Q: The target is a bacterial esterase: MTTLIERPDDPVGEESAPGNAVIVHGKPGREEYYNPDVPSSSNHHWLPWLAKQLIVRDIPAHTPEMPHAYAPNYPAWCREFERYDVNPGTLLVAHSCGSGFLVRWLSEHPAVRVNRVVLVAPWLDPDGNRAPGFFDFAIDPGLVGRTAGLTILNSDDDGEQIQRTVRILRDALPGAGYREMHGLGHFGSNDLGGVAFPELLSLLTDPATVPA

The starting minibinder is: NIILKYIGLDIKIRKIIIKQLKALNNEEFDADGAFRSLWEDKRMVRKLEEMLKTGKNVEEIKELIKILEKQIKILEDLLRKHGADPKEIKNVGM

Here is the predicted structure of the unmutated complex.
Amino acid sequence: MTTLIERPDDPVGEESAPGNAVIVHGKPGREEYYNPDVPSSSNHHWLPWLAKQLIVRDIPAHTPEMPHAYAPNYPAWCREFERYDVNPGTLLVAHSCGSGFLVRWLSEHPAVRVNRVVLVAPWLDPDGNRAPGFFDFAIDPGLVGRTAGLTILNSDDDGEQIQRTVRILRDALPGAGYREMHGLGHFGSNDLGGVAFPELLSLLTDPATVPA
Amino acid sequence: NIILKYIGLDIKIRKIIIKQLKALNNEEFDADGAFRSLWEDKRMVRKLEEMLKTGKNVEEIKELIKILEKQIKILEDLLRKHGADPKEIKNVGM
Repeated sequence: MTTLIERPDDPVGEESAPGNAVIVHGKPGREEYYNPDVPSSSNHHWLPWLAKQLIVRDIPAHTPEMPHAYAPNYPAWCREFERYDVNPGTLLVAHSCGSGFLVRWLSEHPAVRVNRVVLVAPWLDPDGNRAPGFFDFAIDPGLVGRTAGLTILNSDDDGEQIQRTVRILRDALPGAGYREMHGLGHFGSNDLGGVAFPELLSLLTDPATVPA
Repeated sequence: NIILKYIGLDIKIRKIIIKQLKALNNEEFDADGAFRSLWEDKRMVRKLEEMLKTGKNVEEIKELIKILEKQIKILEDLLRKHGADPKEIKNVGM
């Protein structure tokens, strides 16, 4: 029993240096979800690569796998997301439906502060017919002020609903940073040329990339 | 070429998904999954057509385009069979 270890001079009130990260995947198709030969959403494309890059930087990276994600249920996604400590040192990064989830969750939890947030290819179901009920919320215009900087990461050739979502978010969150990339579609491995996404990593970890 | 390897892998995964979509009856049909697959395949064709302009890997690229065009036709036929709007099918990816 080691009861003599104390850390009385651990930094108290250290600025928003990252302590952990949560990476939230998007909405898969039903066929993908149930096919054992297709990687799960949290283990697909750049997500596991990003998690490992954060881990080697001593940032524990959490990658929740959302139940029945092809038919997203907001209370169920909240339950999985809330298993992790979300605090002012937490990096949040998400893809597509997961980015929309983060916007809703942060809007509905106004007492929560986090570190940097990156919304990759965000989707809010702007036609209202692909994730019914999942985005029935009002975006909090004060949300960006509860982060250490929020960036919308878009590709100019992503789908029409992503472009509409980006426009909605930029209008509702004028303090958000915006980064436009070219020709990367929905940020899949066949667009990135692999699983590596170094520009995303930079937005999360490089002090020079935080939007003002 | 690394991009061609990932395109080839995605084509194989999409073939499995299309086989599963083909097995669904009308009540179970996943139009959302079919439209998503159609968007992906059309986009991959455009990417491969742009890569043809380099003059590299021409035969491999042409073979991949042929496979994708067959998949696109199957997906469009499935969507029509299950009552999707022909205008929406035509406009996917464009």

A: All structures and binding outcomes here are computed predictions, not measurements.

Q: What does Ile16Tyr + Arg43Ala + Lys47Arg do to the binder?

A: It is predicted to destabilize the complex greatly, so the starting design stays. In the binder's second helix, Arg43 forms salt bridges with target Asp157 and Asp191, and Lys47 also pairs with Asp191. Ile16, in the first helix, only grazes target Asn35. The mutant has no reliable placement. Losing Arg43's charge is a plausible cause, though the mutations are not separated.

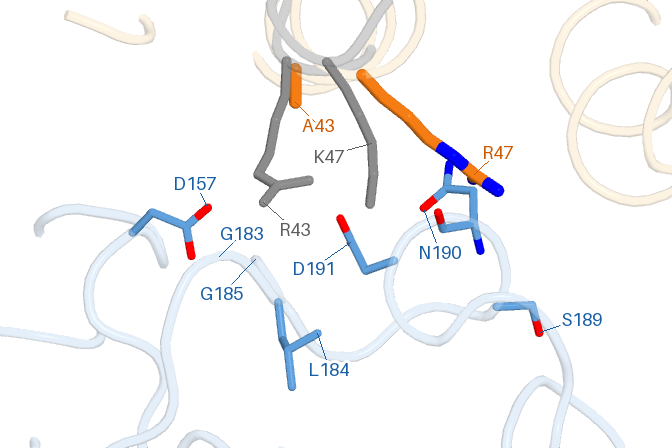
Arg43Ala and Lys47Arg are overlaid on the earlier pose near target Asp157 and Asp191, with old side chains gray, new ones orange and target residues blue. Dashes in these pictures mark polar contacts in a single prediction; only those that persist from model to model count as bonds in the text.

Q: What about Asp32Tyr?

A: Predicted affinity falls sharply. Asp32, in the binder's second helix, pairs with target Lys27 and Arg130. A bulky, neutral tyrosine cannot replace those salt bridges, which may explain why no clear binding mode emerges.

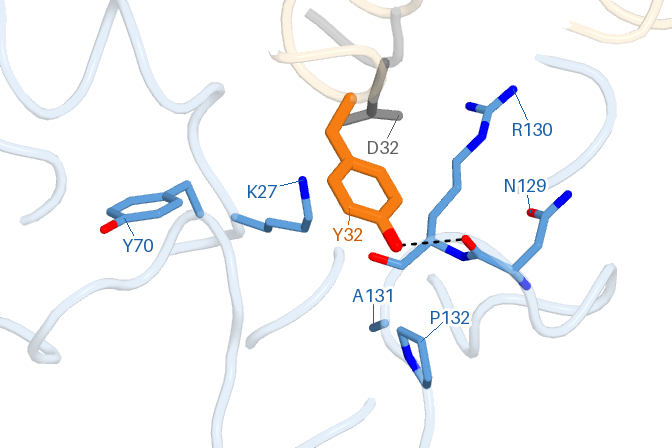
Asp32Tyr is shown with target Lys27 and Arg130.

Q: And Ile2Gln?

A: This is predicted to stabilize the complex, making it the best design so far. Either side chain at this loop position just brushes target Gly193. Binder Asp32 gains packing against target Arg130, but the local contacts do not explain the improvement.

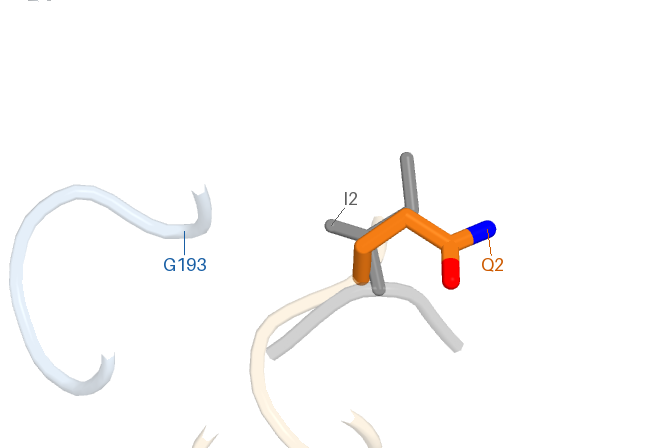
Ile2Gln is shown beside target Gly193.

Q: How does adding Tyr6Gln + Trp39Asn fare?

A: Predicted affinity falls steeply, and neither is kept. Binder Tyr6, in the first helix, lies against target Ser189, Asn190, Gly193 and Gly194. Trp39, in the second, covers target Asp158, Gly159, Gly185 and His186. Glycines leave backbone accessible to flat rings, and smaller amides probably cover it poorly, though the mutant cannot be placed with confidence.

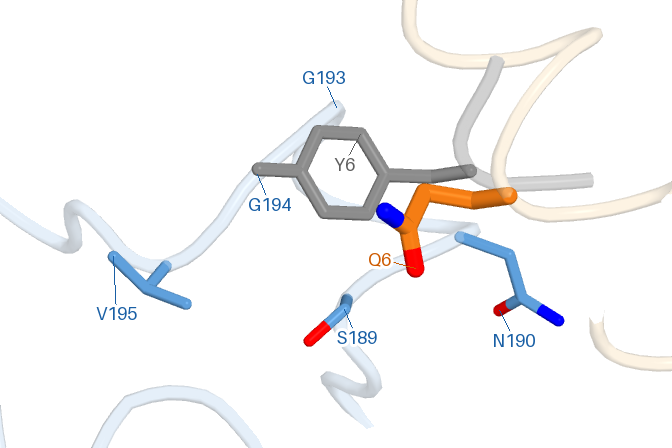
Tyr6Gln is shown with target Ser189, Asn190, Gly193 and Gly194.

Q: What happens with Asp10Thr + Asp30Phe?

A: Predicted affinity rises sharply, and both carry forward. In the binder's loop, Phe30 packs against target Arg30 and Tyr70, whereas Asp30 sits near the similarly charged target Glu31. In the first helix, Thr10 touches target Asn190 more lightly than Asp10 does. New packing or relieved repulsion could help, but neither mutation can be credited alone.

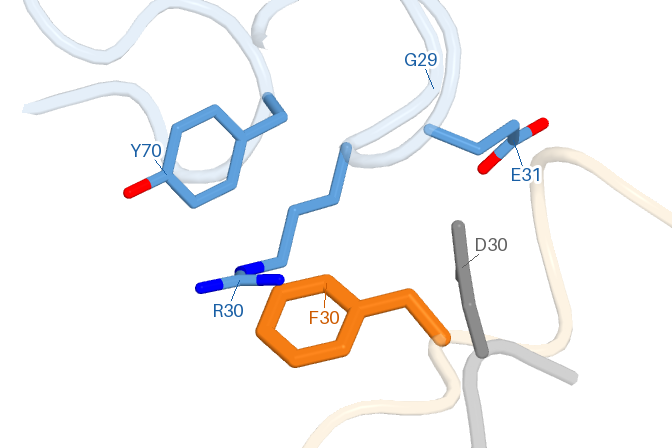
Asp30Phe is shown with target Arg30, Glu31 and Tyr70.

Q: And Ile16Ala + Leu24Lys + Phe30Asp?

A: Together they are predicted to stabilize the complex, giving a new best design so far. Ala16 gives up packing against target Asp37, while Lys24, in the first helix, reaches target Glu31 despite the nearby positive Arg30. The binder's restored Asp30 hydrogen-bonds to the backbone of target Arg30. Phenylalanine is evidently dispensable in this combination.

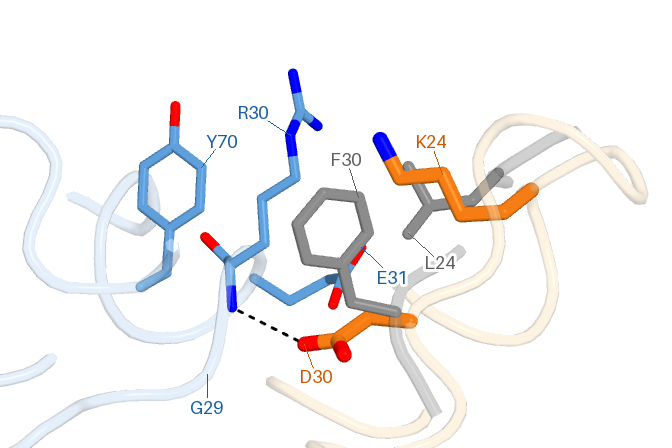
Phe30Asp and Leu24Lys are shown with target Arg30, Glu31 and Tyr70.

Q: What if Lys24Leu restores the leucine alone?

A: Predicted affinity falls, so Lys24 stays. Leucine hardly reaches target Glu31, against which lysine rests. This suggests that a long, positive side chain suits that acidic spot.

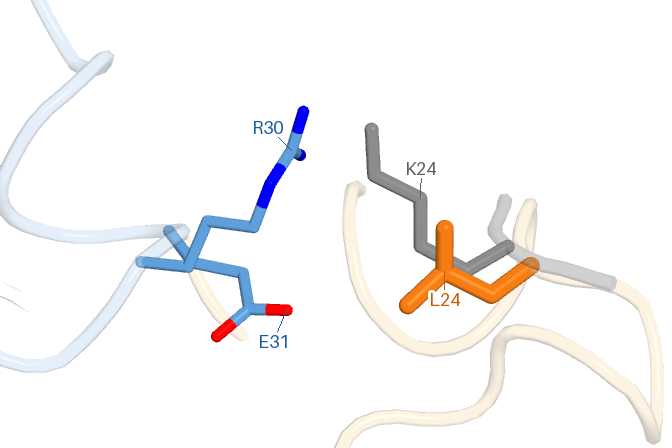
Lys24Leu is shown beside target Arg30 and Glu31.

Q: What does Arg14Ile do?

A: It is predicted to destabilize the complex severely, leaving no dependable pose. Arg14, in the binder's first helix, only skims target Glu32 in the best design so far, too little to explain such a loss. They form a salt bridge in the starting design, however, so charge attraction may matter.

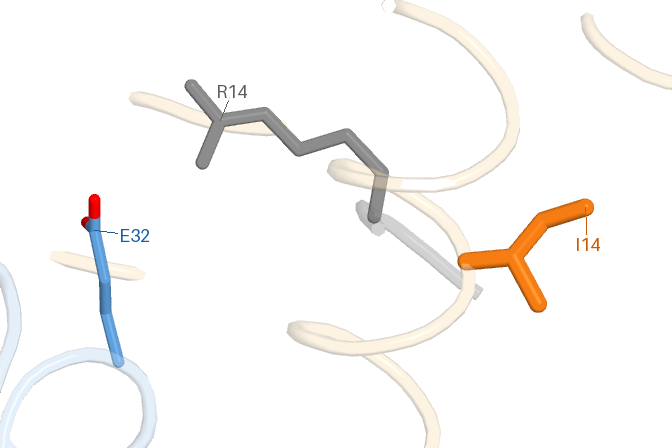
Arg14Ile is overlaid on the earlier pose beside target Glu32.

Q: How about Tyr6Thr + Ile17Thr + Gln20Phe?

A: Predicted affinity falls a long way with these first-helix mutations. Thr6 hydrogen-bonds to target Asn190 but leaves Gly193 and Gly194 uncovered. Thr17 loses packing against target Glu32, and Phe20 cannot make glutamine's hydrogen bond to target Asn35. Any of these losses could contribute.

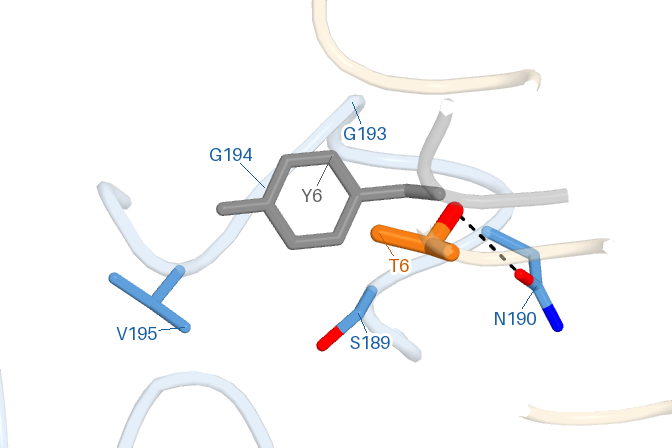
Tyr6Thr is shown with target Ser189, Asn190, Gly193 and Gly194.

Q: And Leu21Ile?

A: Predicted affinity rises, and this becomes the best design so far. Both isomers rest against target Glu31 from the first helix. Nearby, binder Arg14 and Lys24 now form salt bridges with target Glu32 and Glu31, respectively, and binder Ile17 meets target Val38. Branching closer to the backbone may adjust how the helix sits.

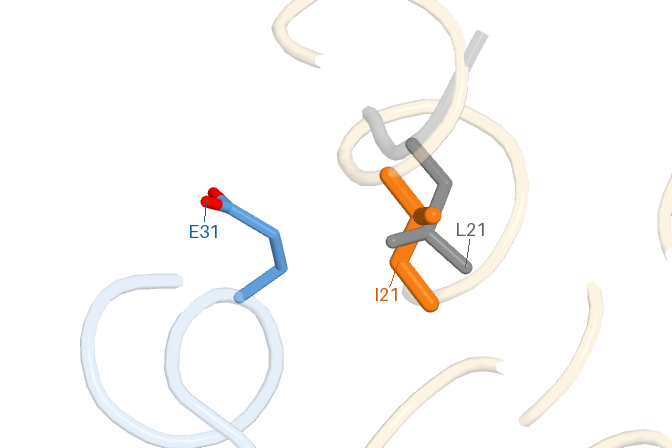
Leu21Ile is shown beside target Glu31.

Q: What comes of Tyr6Arg + Ile21Met?

A: The pair is predicted to destabilize the complex and is dropped. Arg6 hydrogen-bonds to the backbone of target Gly193 but loses tyrosine's contact with Ser189. Met21 still meets target Glu31, yet binder Arg14 loses its salt bridge. Either flexible replacement might hold the helix less well.

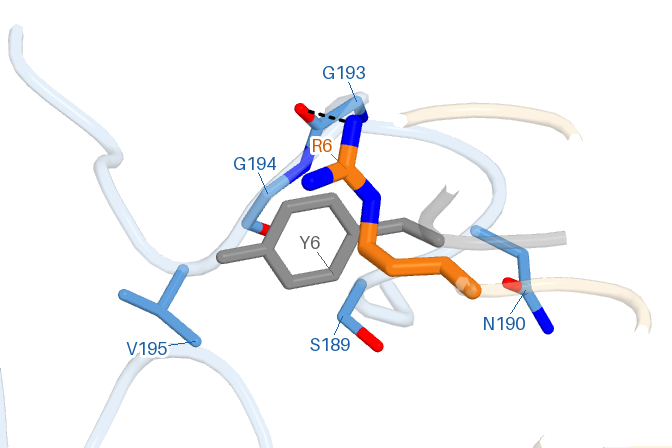
Tyr6Arg is shown with target Ser189, Gly193 and Gly194.

Q: What about Ile13Met + Arg36Val?

A: Predicted affinity is about unchanged, and neither is adopted. Met13 preserves the first helix's packing against target Val38 and His44. In the second helix, Val36 loses arginine's hydrogen bond to the backbone of target Lys27, but also removes a positive charge near target Arg130. Those effects may cancel.

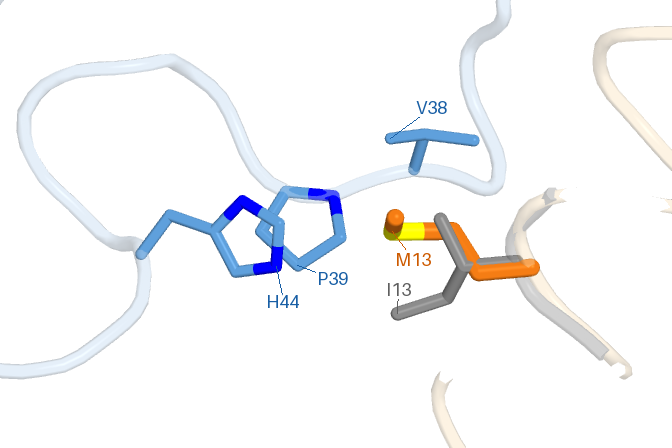
Ile13Met is shown with target Val38, Pro39 and His44.

Q: And Tyr6Phe + Arg43Lys?

A: Predicted affinity falls. Phe6 retains the ring's packing along the target, whereas Lys43 pairs with target Asp191 but not Asp157. Arginine's broader charged group probably spans those acids better, although a role for tyrosine's hydroxyl cannot be excluded.

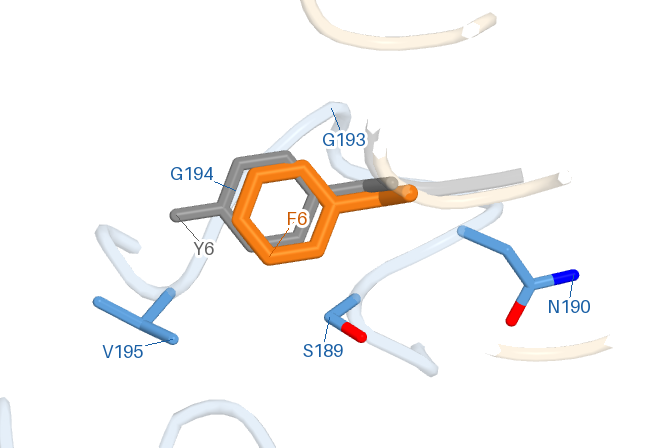
Tyr6Phe is shown with target Ser189, Asn190, Gly193 and Gly194.

Q: How does Thr10Asp + Trp39Arg fare?

A: It is predicted to destabilize the complex greatly. Asp10 keeps contact with target Asn190 and adds a hydrogen bond, but Arg39 merely grazes target Asp158 and Gly159, abandoning Gly185 and His186. Losing tryptophan's broad face is the likelier cause, even with an acid nearby to attract arginine.

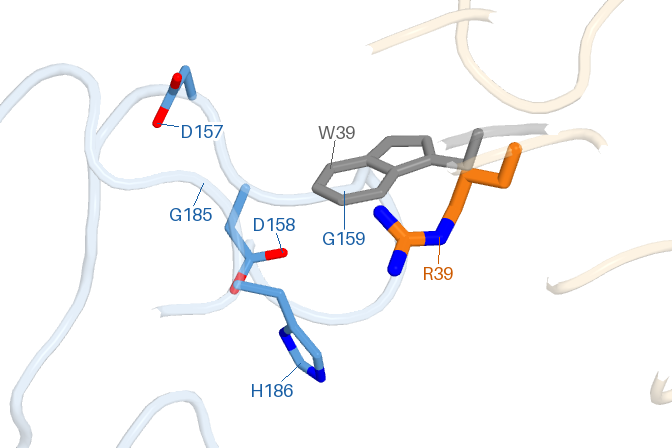
Trp39Arg is shown with target Asp158, Gly159, Gly185 and His186.

Q: What does Thr10Tyr do?

A: Predicted affinity falls sharply. Tyrosine still lies against target Asn190, but distant contacts disappear, including binder Lys24's salt bridge to target Glu31. The large ring may shift the whole binder.

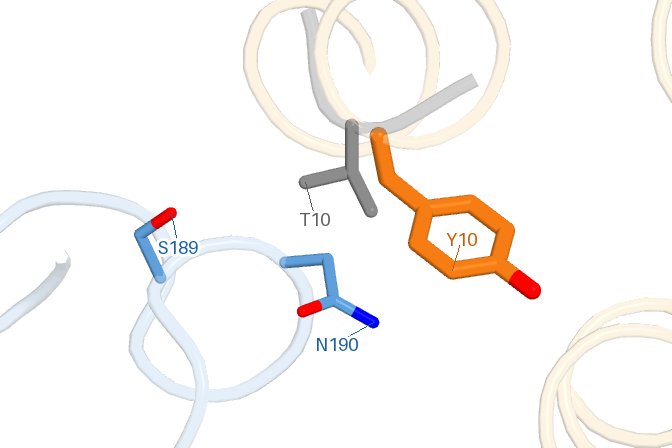
Thr10Tyr is shown beside target Ser189 and Asn190.

Q: And Tyr6Arg + Ile at position 16 + Phe at position 36, that is, Tyr6Arg + Ala16Ile + Arg36Phe?

A: This mutant is predicted to destabilize the complex strongly. Arg6 loses packing against target Gly193, Ile16 only brushes target Asn35, and Phe36 gives up the hydrogen bond to target Lys27. Binder Ile13 and Arg14 lose contacts too, suggesting a displaced first helix with no single mutation clearly responsible.

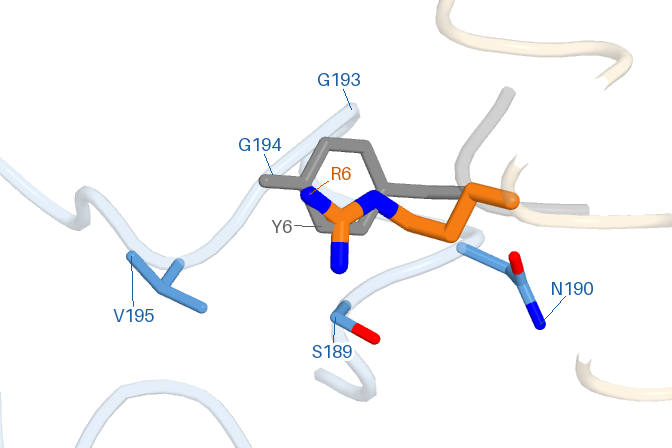
Tyr6Arg is shown with target Ser189, Asn190, Gly193 and Gly194.

Q: What about Ile3Val?

A: Predicted affinity holds about level, so Ile3 stays. Valine, early in the first helix, still reaches target Gly193. Binder Lys24 loses its salt bridge, suggesting that this pairing is not essential.

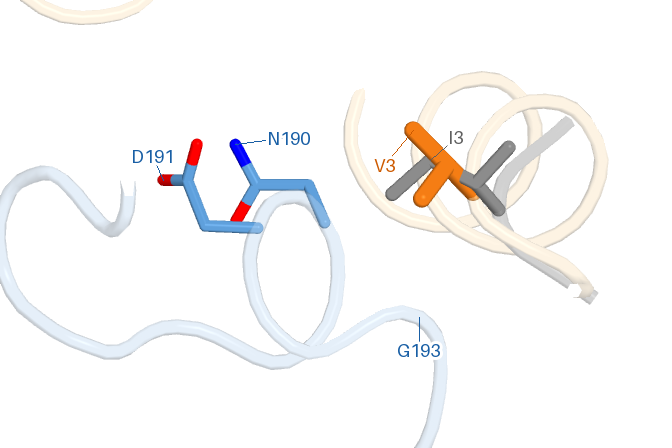
Ile3Val is shown with target Asn190, Asp191 and Gly193.

Q: Which design is best overall?

A: The one carrying Ile2Gln + Asp10Thr + Ile16Ala + Leu21Ile + Leu24Lys, with predicted affinity far above that of the start: NQILKYIGLTIKIRKAIIKQIKAKNNEEFDADGAFRSLWEDKRMVRKLEEMLKTGKNVEEIKELIKILEKQIKILEDLLRKHGADPKEIKNVGM

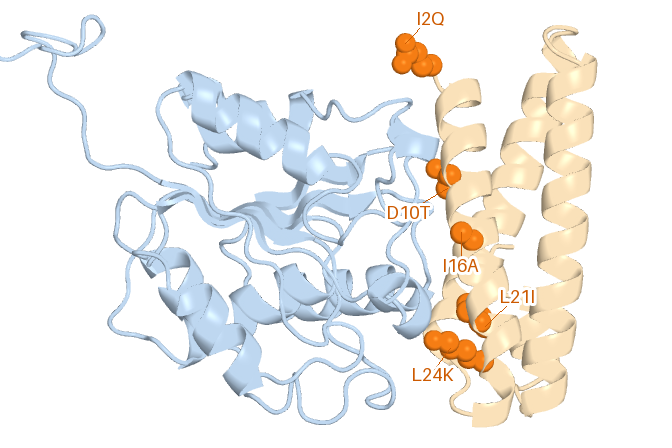
The final complex is shown with the target pale blue, the binder pale orange and side chains that differ from the start as orange spheres.

Q: What does this target want from a binder?

A: The predictions favor aromatic rings at binder positions 6 and 39, lying on glycine-rich target surfaces, and Arg43 spanning target Asp157 and Asp191, though that evidence comes from combined mutations. Single mutations support matching charges: binder Asp32 facing target Lys27 and Arg130, and binder Arg14 and Lys24 facing target Glu32 and Glu31. They also favor isoleucine at 21, compact threonine over tyrosine at 10 and, for unclear reasons, glutamine at 2. Binder positions 3 and 13 appear to tolerate similar hydrophobic side chains. The predictions argue against replacing the rings with small polar or charged groups, neutralizing Arg14, Asp32 or Arg43, and crowding position 10.